# Fitting an antibody to ribosomal protein bS16

The binder covers a mostly helical surface on small ribosomal subunit protein bS16 from Bacteroidota. Leucine, methionine and phenylalanine side chains form a nonpolar patch there, beside an acidic spot where a short loop runs into a helix.

Target sequence: MAVKIRLQRHGSKKRPFYFIVVADARAPRDGKFIQKIGTYNPLGQPTAVQLDRQKALDWLQKGAQPTDTVRKILSYKGVLYLKHLLRGVSLGLFDEATAMSKFQKWHEEHEGSIRKKQEEAARARRPRKPMAPRRTEQKEEGN

Starting antibody Fv: VH: QVQLQQSGAELVRPGTSVKVSCKASGYDFTGHSNEWIKQRPGQGLEWIGVIYIDNGNTNYNEKFRVKATLTADKSSSTAYMQLSSLTSDDSAVYFCARGSIKYWGQGTLVTVSA VL: DIVMTQAAPSVPVTPGESVSISCRSSKSLINMFGLIMLFWFLQRPGQSPQVLIYRASNRHSGVPDRFSGSGSGTAFTLRISRVEAEDVGVYYCMQNVEGTGTFGSGTRLEIK

This is the structural model for those sequences.
Amino acid sequence: MAVKIRLQRHGSKKRPFYFIVVADARAPRDGKFIQKIGTYNPLGQPTAVQLDRQKALDWLQKGAQPTDTVRKILSYKGVLYLKHLLRGVSLGLFDEATAMSKFQKWHEEHEGSIRKKQEEAARARRPRKPMAPRRTEQKEEGN
Amino acid sequence: QVQLQQSGAELVRPGTSVKVSCKASGYDFTGHSNEWIKQRPGQGLEWIGVIYIDNGNTNYNEKFRVKATLTADKSSSTAYMQLSSLTSDDSAVYFCARGSIKYWGQGTLVTVSA
Amino acid sequence: DIVMTQAAPSVPVTPGESVSISCRSSKSLINMFGLIMLFWFLQRPGQSPQVLIYRASNRHSGVPDRFSGSGSGTAFTLRISRVEAEDVGVYYCMQNVEGTGTFGSGTRLEIK
């Protein structure tokens, strides 16, 4: 049975919202699915993704084929990195604890990067303040 | 073959420190974590902590967070555990193990005696 | 902290028969990779512990196939069929699902 991981459209005509689902490849895009593993809101800032990483990884290991868009989502949420790390464990390159430590470091850096981008986007949208002249810049001395 | 060779038995006085070594061979030392376990005479196993050799980070059982300090030397493929402020409760056999705990050292007896 | 419970402190067995040793955890031992981080060890008298089973059901290299592990989530069993005299010792379960380890209290296997 060919199994896909794909987006299923929900929400309204001009405000799309997606389920991330595992489904039989022959099923209609917005029809029956085997399991919902997350949600994707393209209108969020930044784009909002909720994903069960463990379920996603499990389906990938069973041979489920993600669409190109879902693959990008899996990369963004670190599932492809989890898969890479699990392969390293199976090949004996490092132990399970080291793999977990590597993912935790990636995740902390990833969350920091997202927060930084959110702060930059928020600052870019602030209206400029009018410059108000001051008679003295402060009573601190130059000097 | 994977081996973990620990330093020999220690007889030490209360209030002092001791450092136990664990020399690894037969595997990529930096690819695996190193863990430490305590066993008092006639008692079970207590997990002390882990050191991740690749980056030097550590994680400890809270009971041992002040008592034990884990370090490693990549160039000699040797992990170390230092126990500080020794008391009679620290008298035990101490094991090192490779991560996933598949391979154990032979144990190091530490005896704290006045 | 995750508590590991081995309810039986000892289990008597007649050589040639089968025995099961139980272990329970206070929370799920499935990590972010989907791996069950539960391990079984045997400590024979006067020896270092040796691993028997890793990740709940996988025998370590050199462990006889009469040892098998099973279980999921929070309840685990080590089964030893056709027990031999060399199987005498203390059996420990252990977890490290979240980067800190915890051992069960041990179950001593004794020959009747």

Residues are numbered sequentially along each chain, not by an antibody convention. All structures and effects on binding here are computational judgments, with nothing measured. Each variant is built on and compared with the incumbent, the best design so far.

## Variant 1

What happens when heavy-chain S33->Q and Y52->L are made together?

Prediction: Computed binding goes down sharply. Heavy-chain S33 hydrogen-bonds to target D95 and T98, while heavy-chain Y52 rests against target A97, T98 and S101. The variant has no reliable pose, so its contacts are unknown, and neither substitution can be blamed alone. Both are dropped.

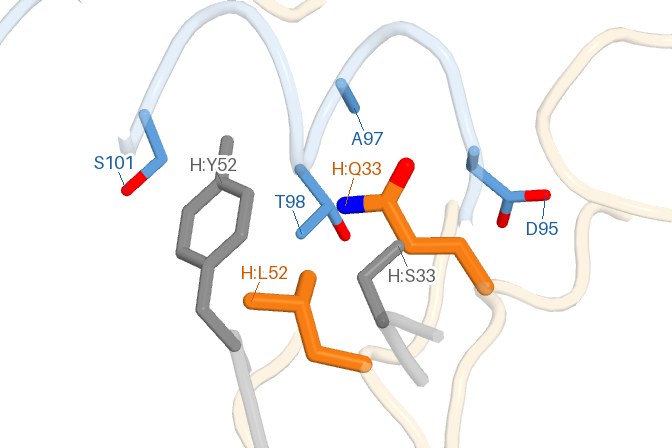
Heavy-chain S33->Q and Y52->L, with old side chains in gray, new ones in orange, and target D95, A97, T98 and S101 in blue. In every panel, a dashed line is a polar contact in that particular model; the description keeps to bonds found in a majority of the models.

## Variant 2

How does heavy-chain H32->N fare?

Prediction: The variant is expected to be a much weaker binder. Histidine lies against target F94 and D95 in the loop. The smaller asparagine may lack the ring's packing surface, though no dependable pose is available to check this. Histidine stays.

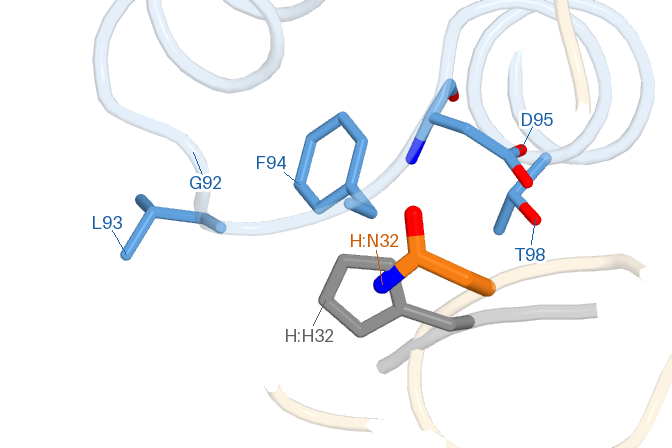
Heavy-chain H32->N with target G92, L93, F94, D95 and T98.

## Variant 3

What follows from light-chain I30->V with M32->F?

Prediction: The predicted effect is negative. Light-chain position 30 only grazes target Q54 either way. The methionine fits against target L82 and F103, whereas phenylalanine meets target M100 instead. A rigid ring may suit that space poorly, but the valine could also contribute. The starting design remains the incumbent.

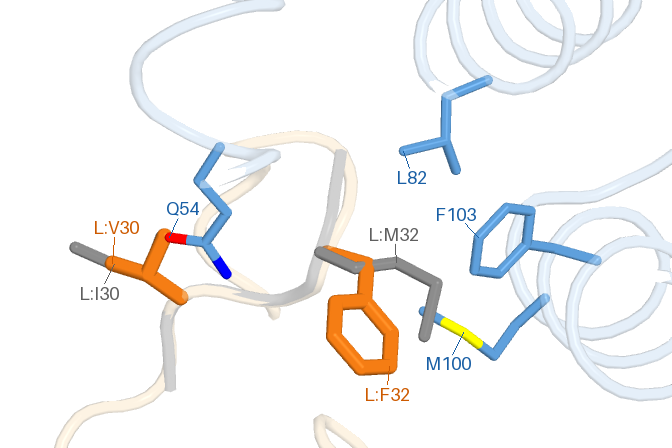
Light-chain I30->V and M32->F with target Q54, L82, M100 and F103.

## Variant 4

What does heavy-chain Y52->S do?

Prediction: Computed binding goes up. Tyrosine's packing against target A97, T98 and S101 gives way to a hydrogen bond from serine to S101. Heavy-chain N55 and N57 also gain hydrogen bonds to that residue, suggesting that removing the bulky ring lets CDR-H2 settle against the helix. This variant becomes the incumbent.

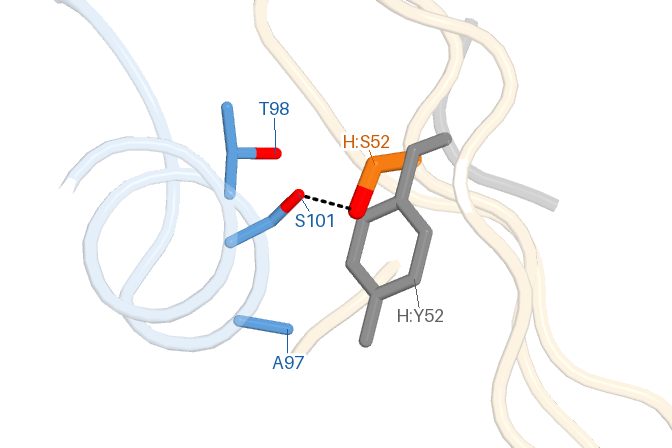
Heavy-chain Y52->S with target A97, T98 and S101.

## Variant 5

How does the design respond to light-chain I30->A?

Prediction: The predicted effect is strongly negative. Isoleucine only brushes target Q54, yet with alanine, which makes no consistent target contact, the binder adopts a different pose. So small a lost contact hardly explains the result; isoleucine may instead support the shape of CDR-L1. It is retained.

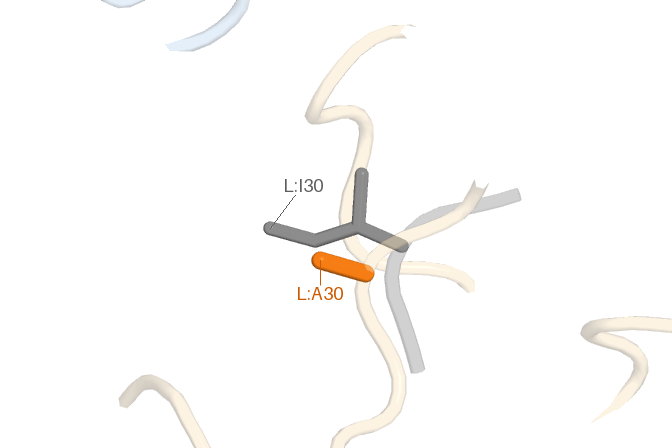
Light-chain I30->A, with the old binder laid onto the new pose and no target residue near enough to draw.

## Variant 6

What is the effect of heavy-chain N59->I?

Prediction: Computed binding is about unchanged. Asparagine scarcely reaches target Q104, and isoleucine finds no lasting contact, so the position appears peripheral. The incumbent stands.

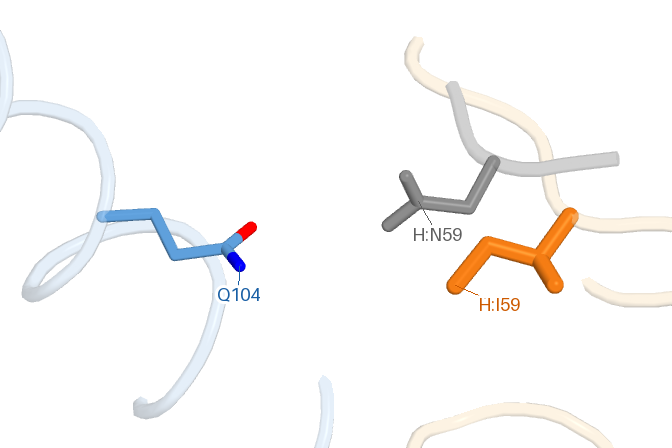
Heavy-chain N59->I with target Q104.

## Variant 7

What comes of pairing light-chain I30->H with F33->W?

Prediction: A far weaker binder is expected. The phenylalanine nestles among target L82, L85, L86, A99 and M100, while tryptophan lies against target F103, Q104 and H107. Histidine loses isoleucine's faint contact with target Q54. The larger tryptophan may not fit the leucine patch, but altering light-chain I30 alone has already proved disruptive, so the cause is unresolved. Neither substitution is kept.

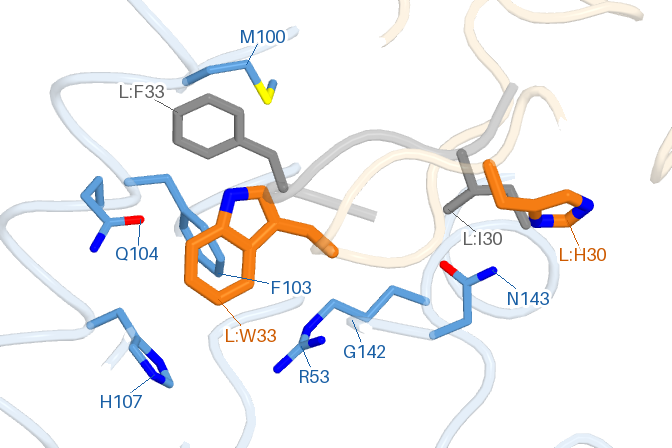
Light-chain I30->H and F33->W, with the old binder laid onto the new pose and target residues including M100, F103, Q104 and H107.

## Variant 8

How does heavy-chain S100->Y compare with the incumbent?

Prediction: Computed binding falls steeply. This CDR-H3 serine hydrogen-bonds to target E96. Tyrosine carries its hydroxyl much farther out and may crowd the site, although the variant cannot be placed with confidence. Serine stays.

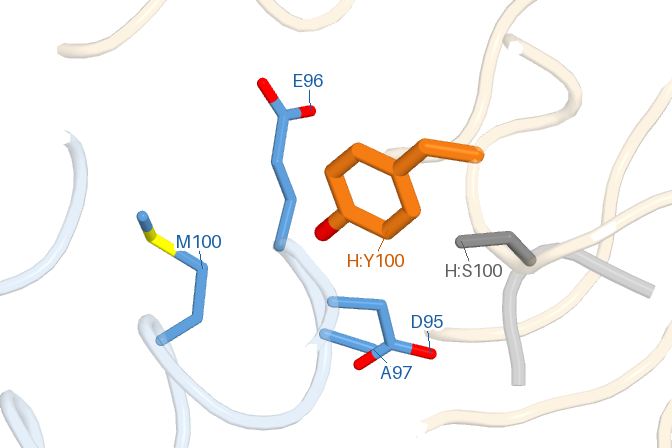
Heavy-chain S100->Y with target D95, E96, A97 and M100.

## Variant 9

What happens with heavy-chain S52->V plus light-chain G99->L?

Prediction: The variant is expected to be a stronger binder. Valine trades serine's hydrogen bond for packing against target T98 and S101. Leucine covers target A97 and M100, where glycine hardly reached M100. Added nonpolar contact plausibly outweighs the losses, which include a backbone hydrogen bond between heavy-chain S33 and target T98. Neither substitution can be credited alone, and both carry forward.

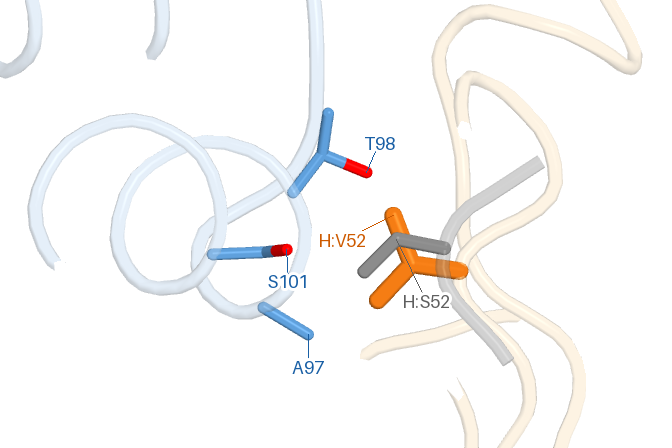
Heavy-chain S52->V with target A97, T98 and S101.

## Variant 10

What do heavy-chain G31->L and light-chain E98->D do together?

Prediction: The predicted effect is roughly neutral. Glycine's backbone hydrogen bonds with target D95 and T98 are replaced by leucine's packing against target L93 and F94. Either acidic residue only skims target M100, and light-chain L99 loses its packing there. Gains and losses may cancel, and the pair is not adopted.

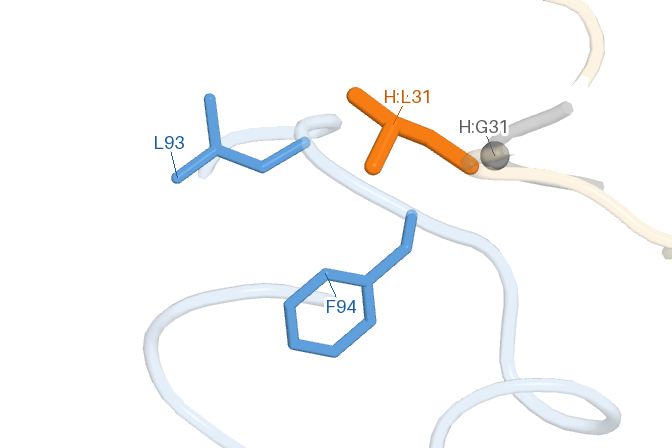
Heavy-chain G31->L with target L93 and F94.

## Variant 11

Where does heavy-chain N57->Q leave the design?

Prediction: Computed binding stays about level. The longer amide keeps the hydrogen bond to target S101 and adds one to target Q104. Such a bond may gain little over bonding to water. The incumbent keeps asparagine.

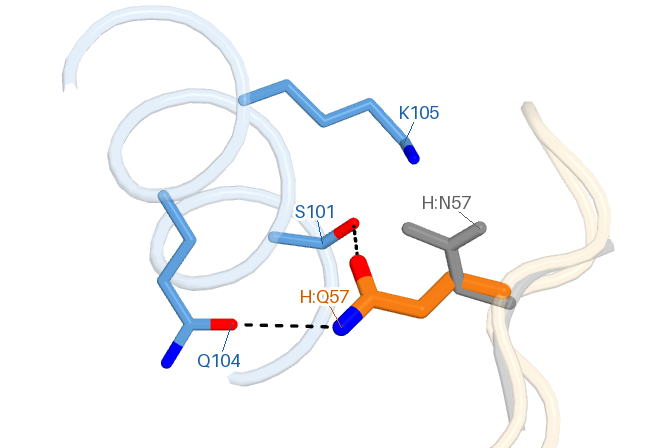
Heavy-chain N57->Q with target S101, Q104 and K105.

## Variant 12

What results from light-chain L99->E?

Prediction: The variant is expected to bind about as well. Leucine's packing against target A97 and M100 is exchanged for a hydrogen bond to target Q104. This stretch of helix offers both nonpolar and polar partners, which may explain the tolerance. Leucine remains.

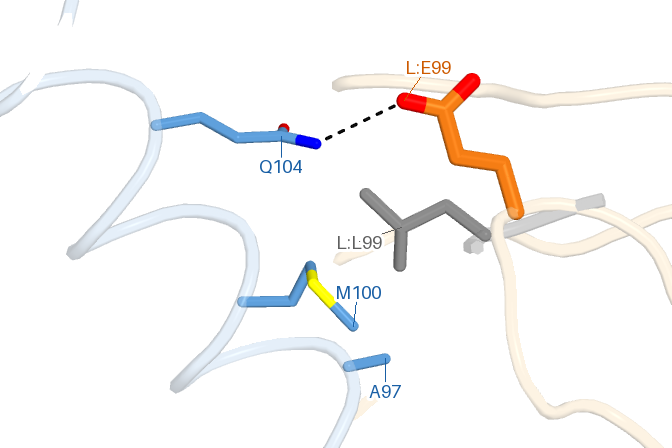
Light-chain L99->E with target A97, M100 and Q104.

## Variant 13

How does light-chain R55->I turn out?

Prediction: Computed binding goes down. Arginine forms a salt bridge with target E96, which the shorter, uncharged isoleucine scarcely reaches. Light-chain L99 gains contact with target S101, apparently too little to replace the charge pairing. Arginine is kept.

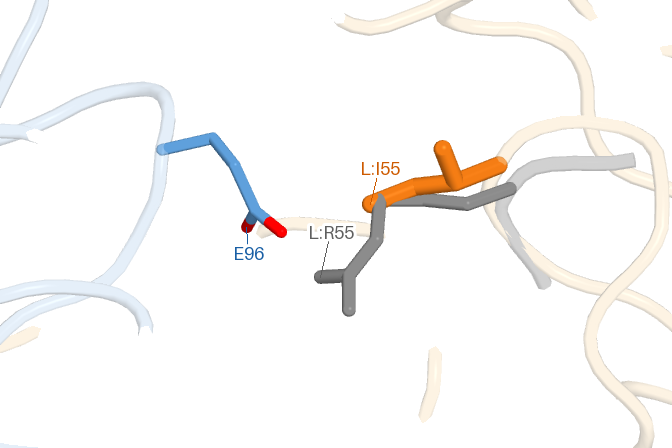
Light-chain R55->I with target E96.

## Variant 14

What should be expected of heavy-chain S33->D?

Prediction: The predicted effect is large and negative. Serine hydrogen-bonds with target D95, and aspartate would bring a negative charge beside that acid. Repulsion is a reasonable inference, though the variant yields no trustworthy pose. The incumbent stands.

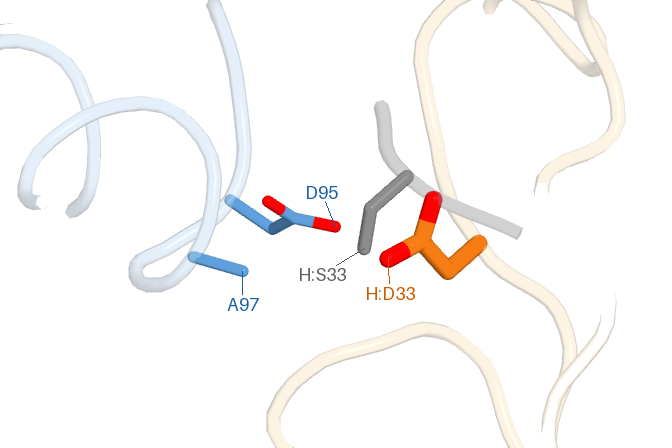
Heavy-chain S33->D with target D95 and A97.

## Variant 15

What does light-chain M32->I do?

Prediction: The predicted effect is positive. Isoleucine preserves methionine's contacts with target L82, M100 and F103 and also leans against target R53. Its compact, branched shape may fill this space with less flexibility to lose on binding. This variant becomes the incumbent.

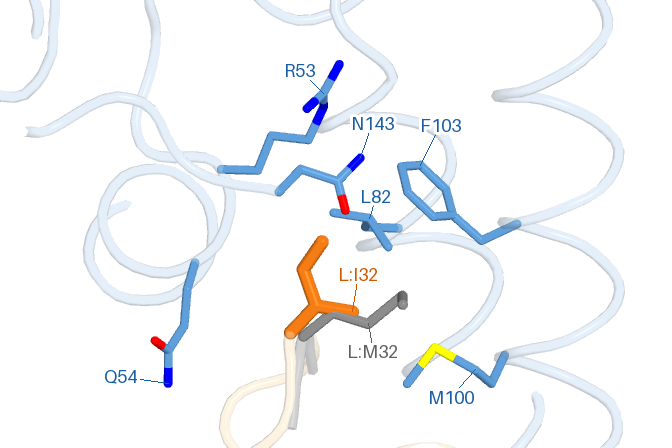
Light-chain M32->I with target residues including R53, L82, M100 and F103.

## Variant 16

How does light-chain N31->S fare?

Prediction: Computed binding hardly moves. Asparagine has a backbone hydrogen bond with target Q54 and rests against target M100, while serine only grazes Q54. The contacts do not explain why this loss costs so little. Asparagine stays.

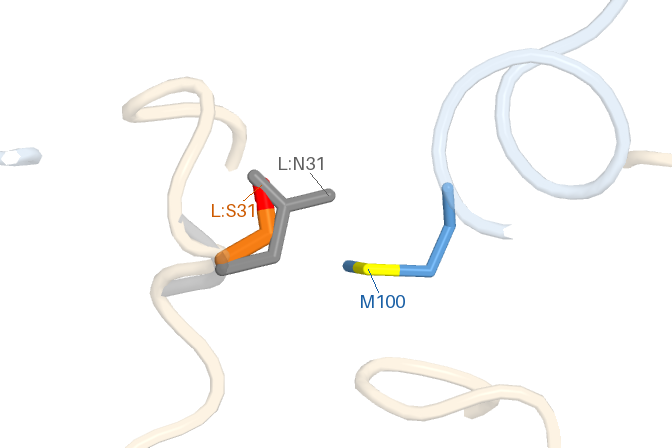
Light-chain N31->S with target M100.

## The resulting design

Variant 15 is the best overall, carrying heavy-chain Y52->V and light-chain M32->I and G99->L. Its interface is confidently modelled, and it is expected to be a much stronger binder than the starting design.

Final sequence: VH: QVQLQQSGAELVRPGTSVKVSCKASGYDFTGHSNEWIKQRPGQGLEWIGVIVIDNGNTNYNEKFRVKATLTADKSSSTAYMQLSSLTSDDSAVYFCARGSIKYWGQGTLVTVSA VL: DIVMTQAAPSVPVTPGESVSISCRSSKSLINIFGLIMLFWFLQRPGQSPQVLIYRASNRHSGVPDRFSGSGSGTAFTLRISRVEAEDVGVYYCMQNVELTGTFGSGTRLEIK

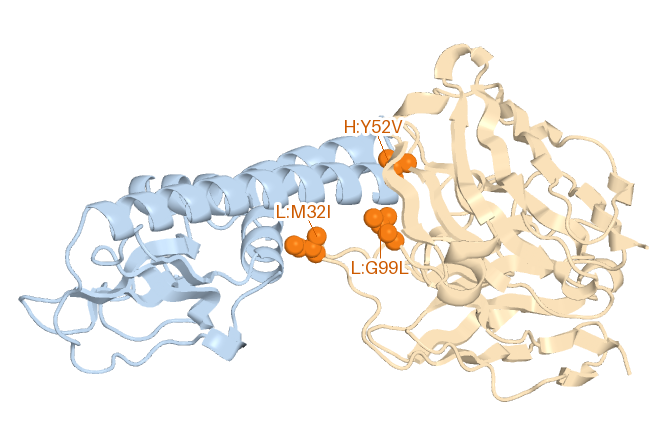
The final complex, with the target in pale blue, the binder in pale orange, and side chains that differ from the start as orange spheres.

## What this target wants

At target D95 and E96, the predictions favor small hydrogen-bond donors and a complementary charge: heavy-chain S33 and S100 and light-chain R55, with heavy-chain H32 packed alongside. They disfavor an acid at heavy-chain 33, a bulky ring at heavy-chain 100, asparagine at heavy-chain 32 and loss of the salt bridge.

On the nonpolar patch around target L82, L85, L86, M100 and F103, they favor light-chain I32 and F33, with light-chain I30 retained despite its minimal contact. Bulkier residues at light-chain 32 and 33 fare poorly, though each is tested only alongside a substitution at 30.

Along target A97 to K102, they favor serine or valine over tyrosine at heavy-chain 52. Heavy-chain N55 and N57 then hydrogen-bond to target S101, while heavy-chain D54 pairs with target K102. The preferred combination joins heavy-chain V52 with light-chain L99, where glutamate serves about equally. Extra contact with target Q104 brings no clear predicted gain.